# Fitting a helical minibinder to a bacterial ADP-ribosyltransferase family protein

A lysine stands out at this binding site, reaching from a helix of the target to meet both aromatic and charged side chains of the binder. The target is a HYD1 signature containing ADP-ribosyltransferase family protein from Gammaproteobacteria, and its partner is a 63-residue minibinder that lays two helices against it.

Target sequence: MVTVYHYTDQGGYNGISSQKPYKFKASSPIKGHPKGIYVTTKSPEELAKTPNGFKKLGLTSTKSTHFFEFQIDDSLLKPIRGDRGEFIRYIEGDLDLDRNNVSRHGKTPKCGGK

Starting binder: SLPSESEYEYMIGNVVDRRYPLQAKKAAGTITPAEQRELERLYRAFDRLDRELARAIRRRLAQ

Computed backbone of the complex, before any changes:
């Protein structure tokens, strides 16, 4: 089990957080990348304190306004090509999480990087 | 004339794909000066595209 963070925009956050269970829909955030639920081990607090933290992970200002923190079996985490994959993983397919499996969620704290 | 939101997202993806190998080299200490200059250009391109996408989203939501 490993703690991961899914960052999303306002629309994605509203869609996921309004459901029981939470329903994450697989997507390709970058053309040519596999469909999945994209996650990182980097917490919103860590990224907010790191110069260019969100930018270094390829997270745009509008697509990282909200987050979900949850635990997942690390065997489910797939790497993206090694050149991107140091801290980014994806889960294949859609993901349904009971509310007890999401430890927290909300607005991403303001950060120094846009 | 202005790119759509999808076109901005595509351009950002291309910048990230080009930038990540250079970020790995920088972390490993194997980056060359030419690669470091390219990495810096790609960070600036990301910042510009991020702002442009945010503006495009605001224009859409204002309609």
């Amino acid at each position: 089990m490993v703690t991961v963070y899914h960052y999303t925009d306002q629309g994605g956050y509203n869609g996921i957080s309004s459901q029981k269970p939470y329903k994450f829909k697989a997507s390709s955030p970058i053309k040519g990348h596999p469909k999945g639920i994209y996650v990182t081990t980097k917490s919103p607090e860590e990224l907010a304190k790191t110069p260019n933290g969100f930018k270094k992970l390829g997270l745009t200002s509008t697509k990282s306004t909200h987050f979900f923190e949850f635990q997942i079996d690390d065997s489910l985490l797939k790497p993206i090509r090694g050149d991107r994959g140091e801290f980014i993983r994806y889960i294949e397919g859609d993901l349904d999480l009971d509310r007890n499996n999401v430890s927290r969620h909300g607005k991403t704290p303001k950060c120094g990087g846009k | 004339s202005l790119p759509s939101e999808s076109e901005y997202e595509y351009m950002i993806g291309n910048v990230v794909d080009r930038r990540y190998p250079l970020q790995a080299k920088k972390a490993a200490g194997t980056i060359t000066p030419a690669e470091q200059r390219e990495l810096e250009r790609l960070y600036r391109a990301f910042d510009r595209l991020d702002r442009e996408l945010a503006r495009a989203i605001r224009r859409r939501l204002a309609q």

All structures and effects on binding described here come from computation rather than measurement. Each step makes one or two substitutions in the incumbent, the best design so far.

At the start, the binder's first helix runs past the target's Ile30, Lys31 and His33 and the stretch from that lysine, Lys55, to Lys63. The second helix meets the same stretch through binder residues Tyr43, Phe46, Asp47, Asp50 and Ile57.

## Both helices along the Lys55 stretch

If we make Pro21Val and Asp47Glu in the binder, do we lose affinity?

Prediction: Yes, affinity falls. In the incumbent, Pro21 on the first helix grazes the target's Asp83, while Asp47 forms a salt bridge with the target's Lys55. Glutamate keeps the charge but may be too long for that pairing. The variant cannot be placed reliably, however, and either substitution could be responsible.

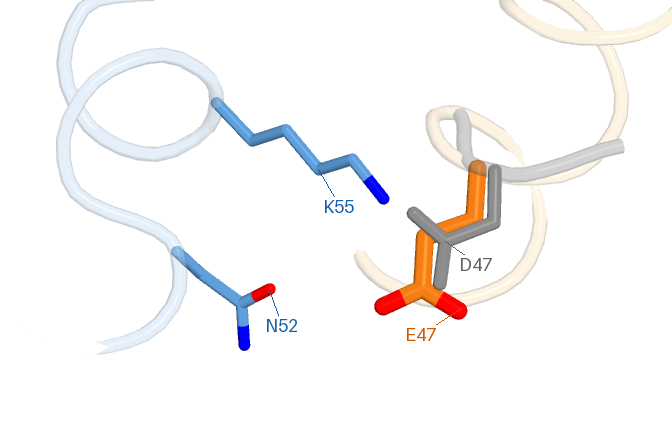
Asp47Glu, with the old side chain in gray, the new one in orange and the target's Asn52 and Lys55 in blue. Here and below, any dashes link polar atoms that lie close in one sampled model; the text goes by what most predictions agree on, which may be fewer bonds.

Is the variant with Pro21Arg and Phe46Glu a poorer binder than the incumbent?

Prediction: Yes, a far poorer binder. Phe46 lies against the target's Lys55, Gly58 and Thr60, and the variant has no dependable binding position. Putting a charge where a ring was packed is probably costly, though the arginine may contribute.

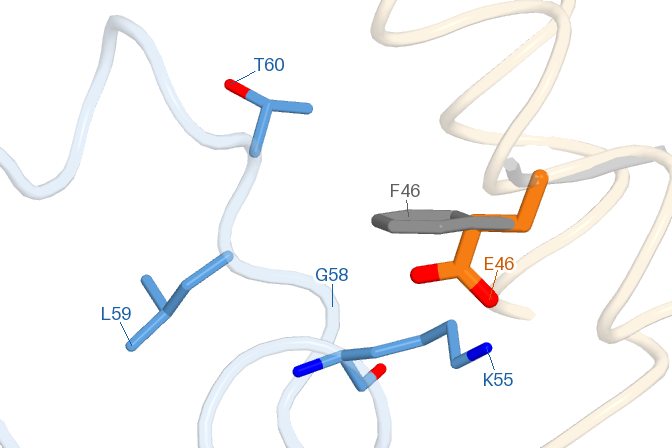
Phe46Glu, overlaid on the earlier design's pose, with target residues Lys55, Gly58, Leu59 and Thr60.

Do Tyr20Phe and Tyr43Phe improve complementarity at the interface?

Prediction: Yes, binding improves. Each ring loses a hydroxyl. On the first helix, position 20 gives up a hydrogen bond to the backbone of the target's Leu57 and instead nestles among its Leu57, Gly58, Arg84 and Ile88, suggesting that this patch suits a nonpolar ring. Position 43 still rests on the target's Lys55 and Lys56, and the binder's Asp17 gains a salt bridge to Arg84. Both substitutions carry forward, their separate effects unknown.

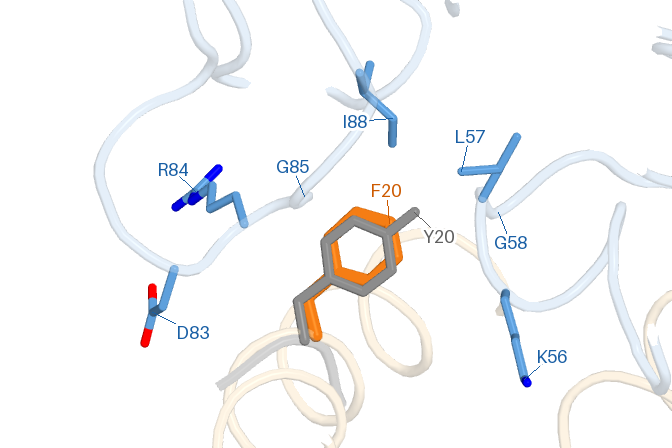
Tyr20Phe among target residues including Leu57, Gly58, Arg84 and Ile88.

Do Asp50Glu and Leu53Phe, both on the second helix, cost us affinity?

Prediction: Yes, affinity falls sharply. Asp50 sits against the target's Thr60 and hydrogen bonds to the backbone and side chain of its Ser61, whereas Leu53 only brushes its Thr62. No convincing complex emerges for the variant. Those hydrogen bonds may need aspartate's short reach, or the new ring may crowd the surface.

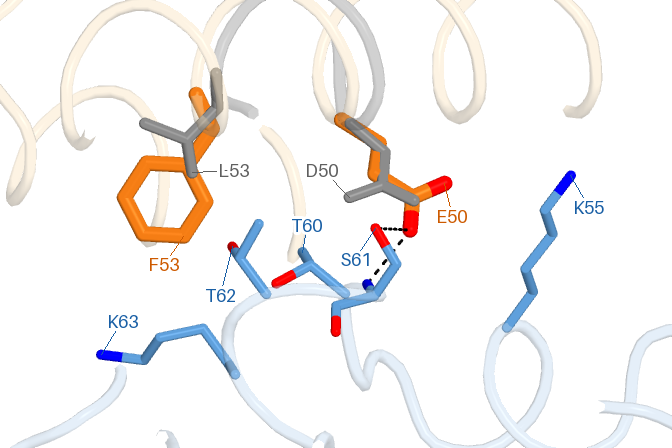
Asp50Glu and Leu53Phe beside target residues including Thr60, Ser61 and Thr62.

Is the variant with Pro21Arg alone a poorer binder than the incumbent?

Prediction: Yes, a poorer binder. Proline now rests on the target's Asp83, and arginine finds no lasting partner despite that nearby negative charge. The binder's Gln23 also loses its hydrogen bond to the backbone of the target's Lys56, so proline may help position this part of the helix.

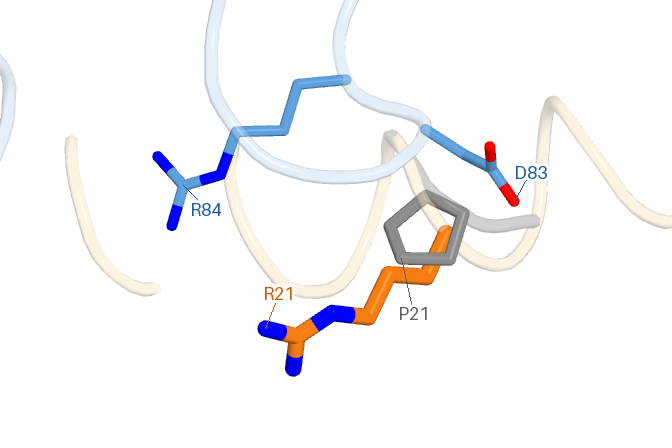
Pro21Arg near the target's Asp83 and Arg84.

Do Asp17Ser and Asp50Leu make for a better fit to the target?

Prediction: No, binding worsens greatly. Asp17 hydrogen bonds to the target's His33 and pairs with its Arg84. Serine lacks the charge for that pairing, and leucine cannot reproduce Asp50's hydrogen bonds to the target's Ser61. Either loss could explain why the variant's placement is uncertain.

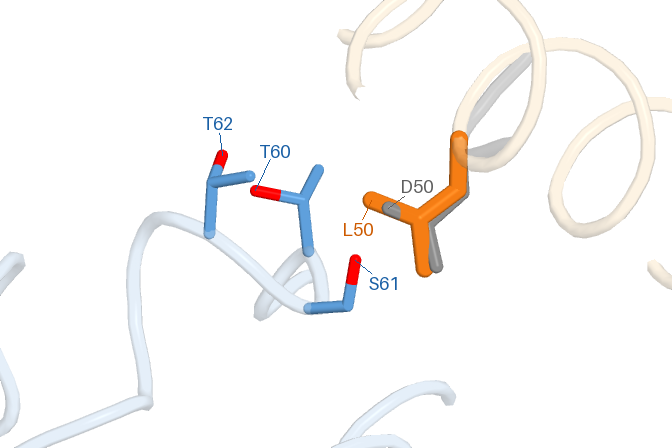
Asp50Leu, overlaid on the earlier design's pose, with the target's Thr60, Ser61 and Thr62.

If we make Gln23Tyr on the first helix, do we lose affinity?

Prediction: Yes, affinity falls steeply. Glutamine hydrogen bonds to the backbone of the target's Lys56, a residue that tyrosine hardly reaches. The binder's Asp17 also lets go of the target's His33, and Phe20 leaves the target's Leu57 and Ile88, as though the bulky ring shifts the helix.

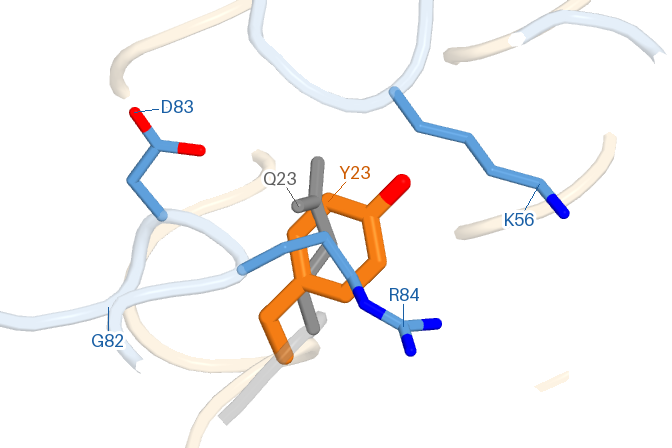
Gln23Tyr, with the old binder overlaid on the new pose, near the target's Lys56, Gly82, Asp83 and Arg84.

## The surface around Thr60 and Lys55

Is the Ile12Gln variant a poorer binder than the incumbent?

Prediction: Yes, a much poorer one. Ile12, on the first helix, presses against the target's Thr60, and with glutamine there is no trustworthy pose. A branched hydrocarbon probably suits threonine's methyl group better than a flexible amide does.

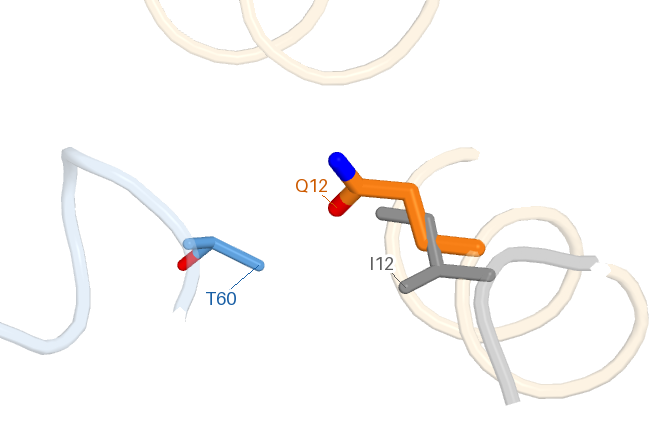
Ile12Gln beside the target's Thr60.

Does Phe46Gln improve complementarity with the target?

Prediction: No, binding becomes far worse. The ring covering the target's Lys55, Gly58 and Thr60 is gone, and again the binder cannot be placed with confidence. Since glutamine is neutral, losing the broad nonpolar face appears damaging even without an added charge.

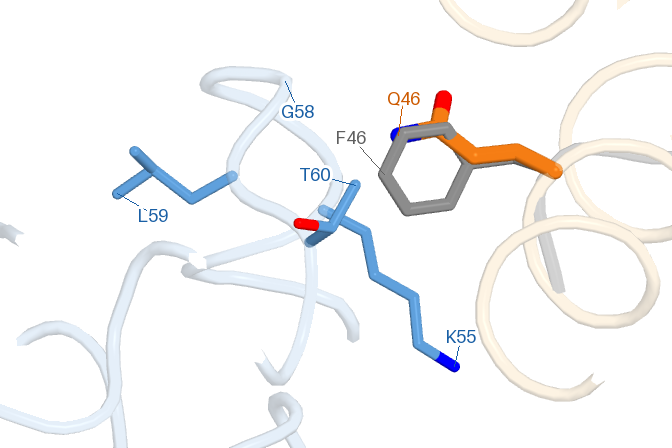
Phe46Gln, overlaid on the earlier design's pose, with the target's Lys55, Gly58, Leu59 and Thr60.

If we make Phe43Ser, do we lose affinity?

Prediction: Yes, a great deal. Phe43 leans on the target's Lys55 and Lys56, whereas serine holds no stable contact. Lysine has a long hydrocarbon stem beneath its charge, which a ring can cover and serine is probably too small and polar to shield.

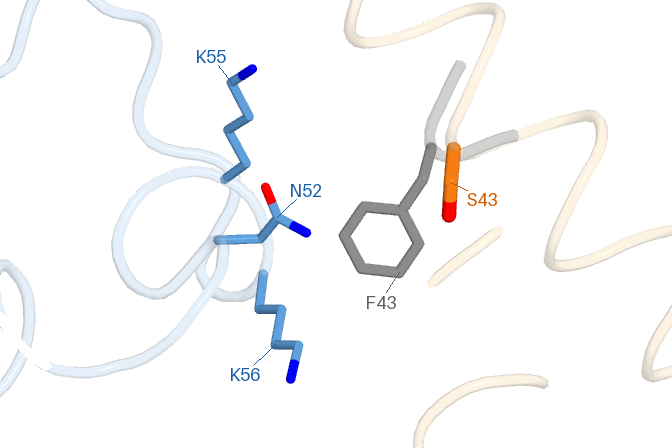
Phe43Ser with the target's Asn52, Lys55 and Lys56.

## The first helix and the loops bearing His33 and Arg84

Is the variant with Asp17Asn and Ala27Arg a poorer binder than the incumbent?

Prediction: No, it is a better binder. Asn17 gives up the salt bridge to the target's Arg84 but keeps the hydrogen bond to its His33 and adds one to the backbone of its Lys31. Arg27 reaches where alanine could not, forming a salt bridge with the target's Glu86. Meanwhile, Phe20 trades contact with Arg84 for His33. Either substitution could supply the gain, and both enter the incumbent.

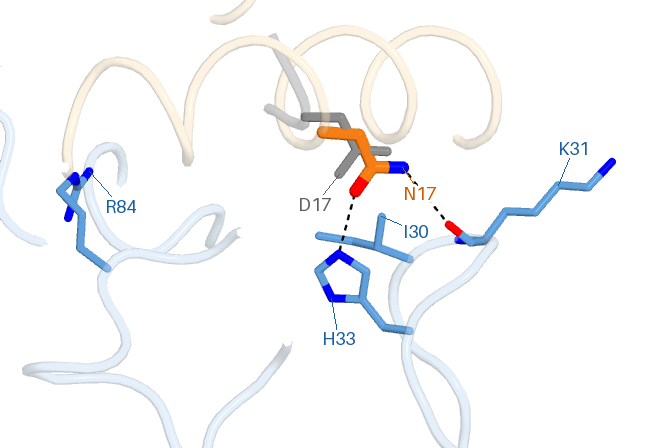
Asp17Asn with the target's Ile30, Lys31, His33 and Arg84.

Do Asn17Tyr and Leu53Pro improve the fit at the interface?

Prediction: No, binding worsens greatly. Tyr17 touches the target's Lys31, Gly32 and Arg84 and makes a backbone hydrogen bond with Arg84, but asparagine's hydrogen bonds disappear. Pro53 makes no lasting contact and may distort the second helix, consistent with the binder's Ile57 leaving the target's Thr62. The two effects cannot be separated here.

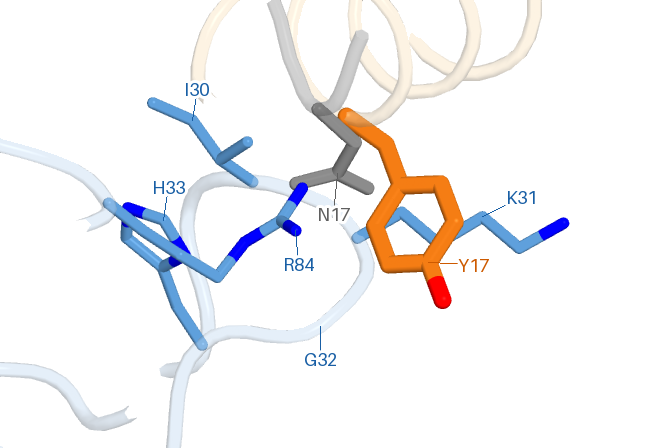
Asn17Tyr among target residues including Lys31, Gly32, His33 and Arg84.

Does Gln23Trp cost us affinity?

Prediction: Yes, affinity drops sharply. Tryptophan lies against the target's Lys56 without glutamine's hydrogen bond to its backbone. As with tyrosine here, the binder's Phe20 loses the target's Leu57 and Ile88, suggesting that a large ring at position 23 disturbs its neighbor's packing.

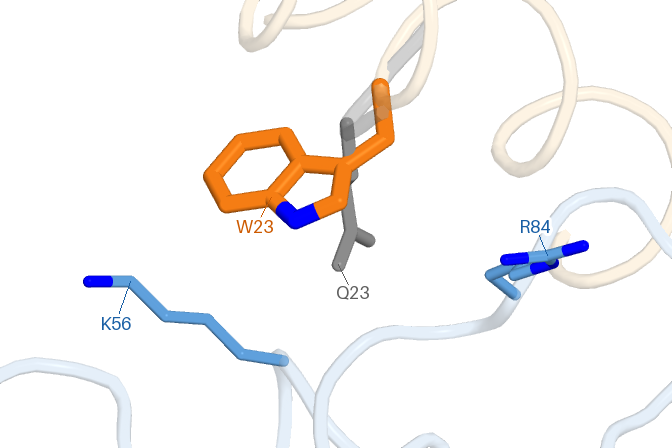
Gln23Trp near the target's Lys56 and Arg84.

Is the Phe20Asn variant a poorer binder than the incumbent?

Prediction: Yes, far poorer. In the incumbent, Phe20 sits among the target's His33, Leu57, Ile80 and Ile88. Asparagine touches only the target's Asp83, probably leaving that largely hydrophobic pocket unfilled.

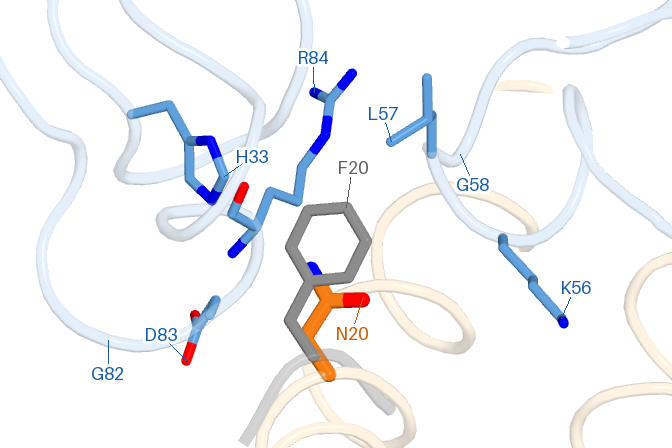
Phe20Asn among target residues including His33, Leu57, Asp83 and Arg84.

Do Val16Ser and Gln23Arg improve complementarity?

Prediction: No, binding is much worse. Val16 fits against the target's Ile30 and Gly58, while serine merely skims Ile30. Arg23 keeps the hydrogen bond to the backbone of the target's Lys56 and adds packing there, but the binder's Phe20 and Asp47 lose packing against Ile88 and Lys55, respectively. Losing valine's nonpolar surface is a plausible cause, though arginine may share the blame.

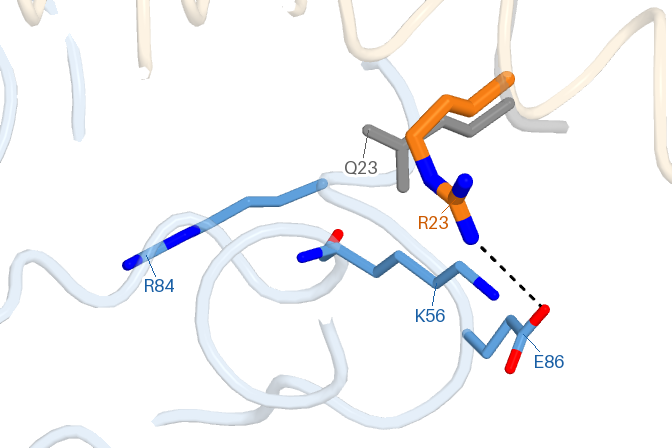
Gln23Arg with the target's Lys56, Arg84 and Glu86.

## Around Gly58 and out to the rim

If we make Phe46Trp and Ile57Gln, do we lose affinity?

Prediction: No, affinity is about the same. Trp46 preserves phenylalanine's contacts and extends to the target's Leu59, while Gln57 rests on the target's Thr62 as isoleucine did. The binder's Leu53 also meets Thr60. Position 46 seems to tolerate another aromatic ring, but without a clear gain neither substitution is kept.

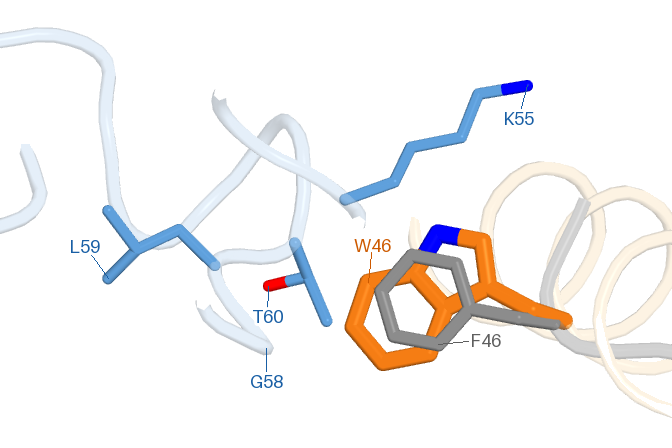
Phe46Trp against the target's Lys55, Gly58, Leu59 and Thr60.

Is the Arg19Met variant a poorer binder than the incumbent?

Prediction: No, it is a better binder. Arg19, on the first helix, hydrogen bonds to the backbone of the target's Lys55. Methionine packs against that lysine instead, and the binder's Gln23 gains packing against Lys56. Replacing a positive charge with a flexible nonpolar chain plausibly suits these lysines. Met19 joins the incumbent.

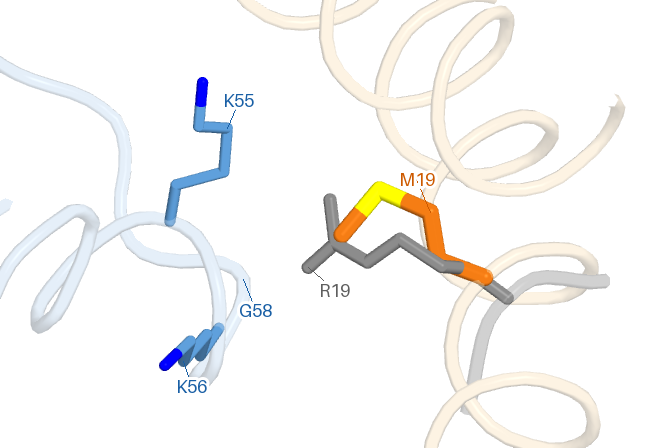
Arg19Met with the target's Lys55, Lys56 and Gly58.

Does Ala28Arg improve complementarity at the interface?

Prediction: No, binding is essentially unchanged. Alanine at this first-helix position has no regular partner, and arginine forms a salt bridge with the target's Asp83. The cost of ordering and desolvating the long side chain may cancel the benefit. The incumbent stays.

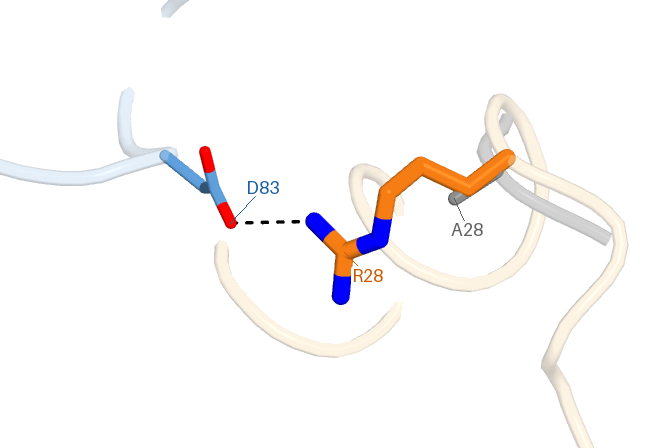
Ala28Arg beside the target's Asp83.

If we make Ala45Glu, do we lose affinity?

Prediction: No, affinity is roughly maintained. Neither side chain at this second-helix position holds a contact with the target, so the new charge probably faces solvent. The substitution is not adopted.

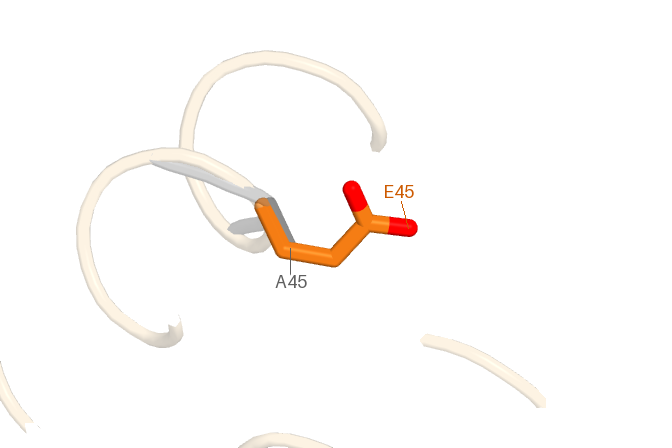
Ala45Glu, with no target residue close enough to be drawn.

## The interface as a whole

The best design carries Asp17Asn, Arg19Met, Tyr20Phe, Ala27Arg and Tyr43Phe, and is predicted to bind far better than the start, with a confidently modelled interface.

Final binder: SLPSESEYEYMIGNVVNRMFPLQAKKRAGTITPAEQRELERLFRAFDRLDRELARAIRRRLAQ

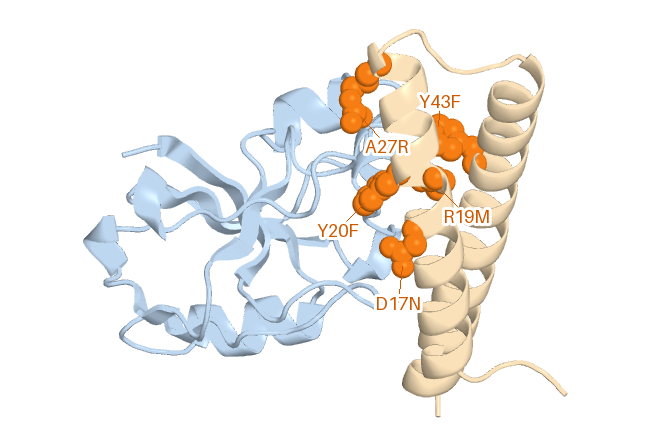
The final complex, with the target in pale blue, the binder in pale orange and side chains that differ from the start as orange spheres.

The predictions favor a nonpolar center on the binder. Phe20 fills the pocket by the target's Leu57 and Ile88, aromatic rings at 43 and 46 join Met19 around its Lys55, and Ile12 covers its Thr60. Val16, against the target's Ile30 and Gly58, probably belongs with them.

Around that center, they favor compact hydrogen-bonding side chains: Gln23 for the backbone of the target's Lys56, Asn17 for its Lys31 and His33, and Asp50 for its Ser61. The binder's Arg27 and Asp47 add salt bridges to Glu86 and Lys55. Of these polar positions, only 23 is tested alone, so the others are less certain.

The predictions argue against polar replacements at binder positions 12, 20, 43 and 46, large rings at 23, and arginine in place of Pro21. An extra contact at the rim need not improve modelled binding, so preserving the central packing and its neighboring hydrogen bonds comes first.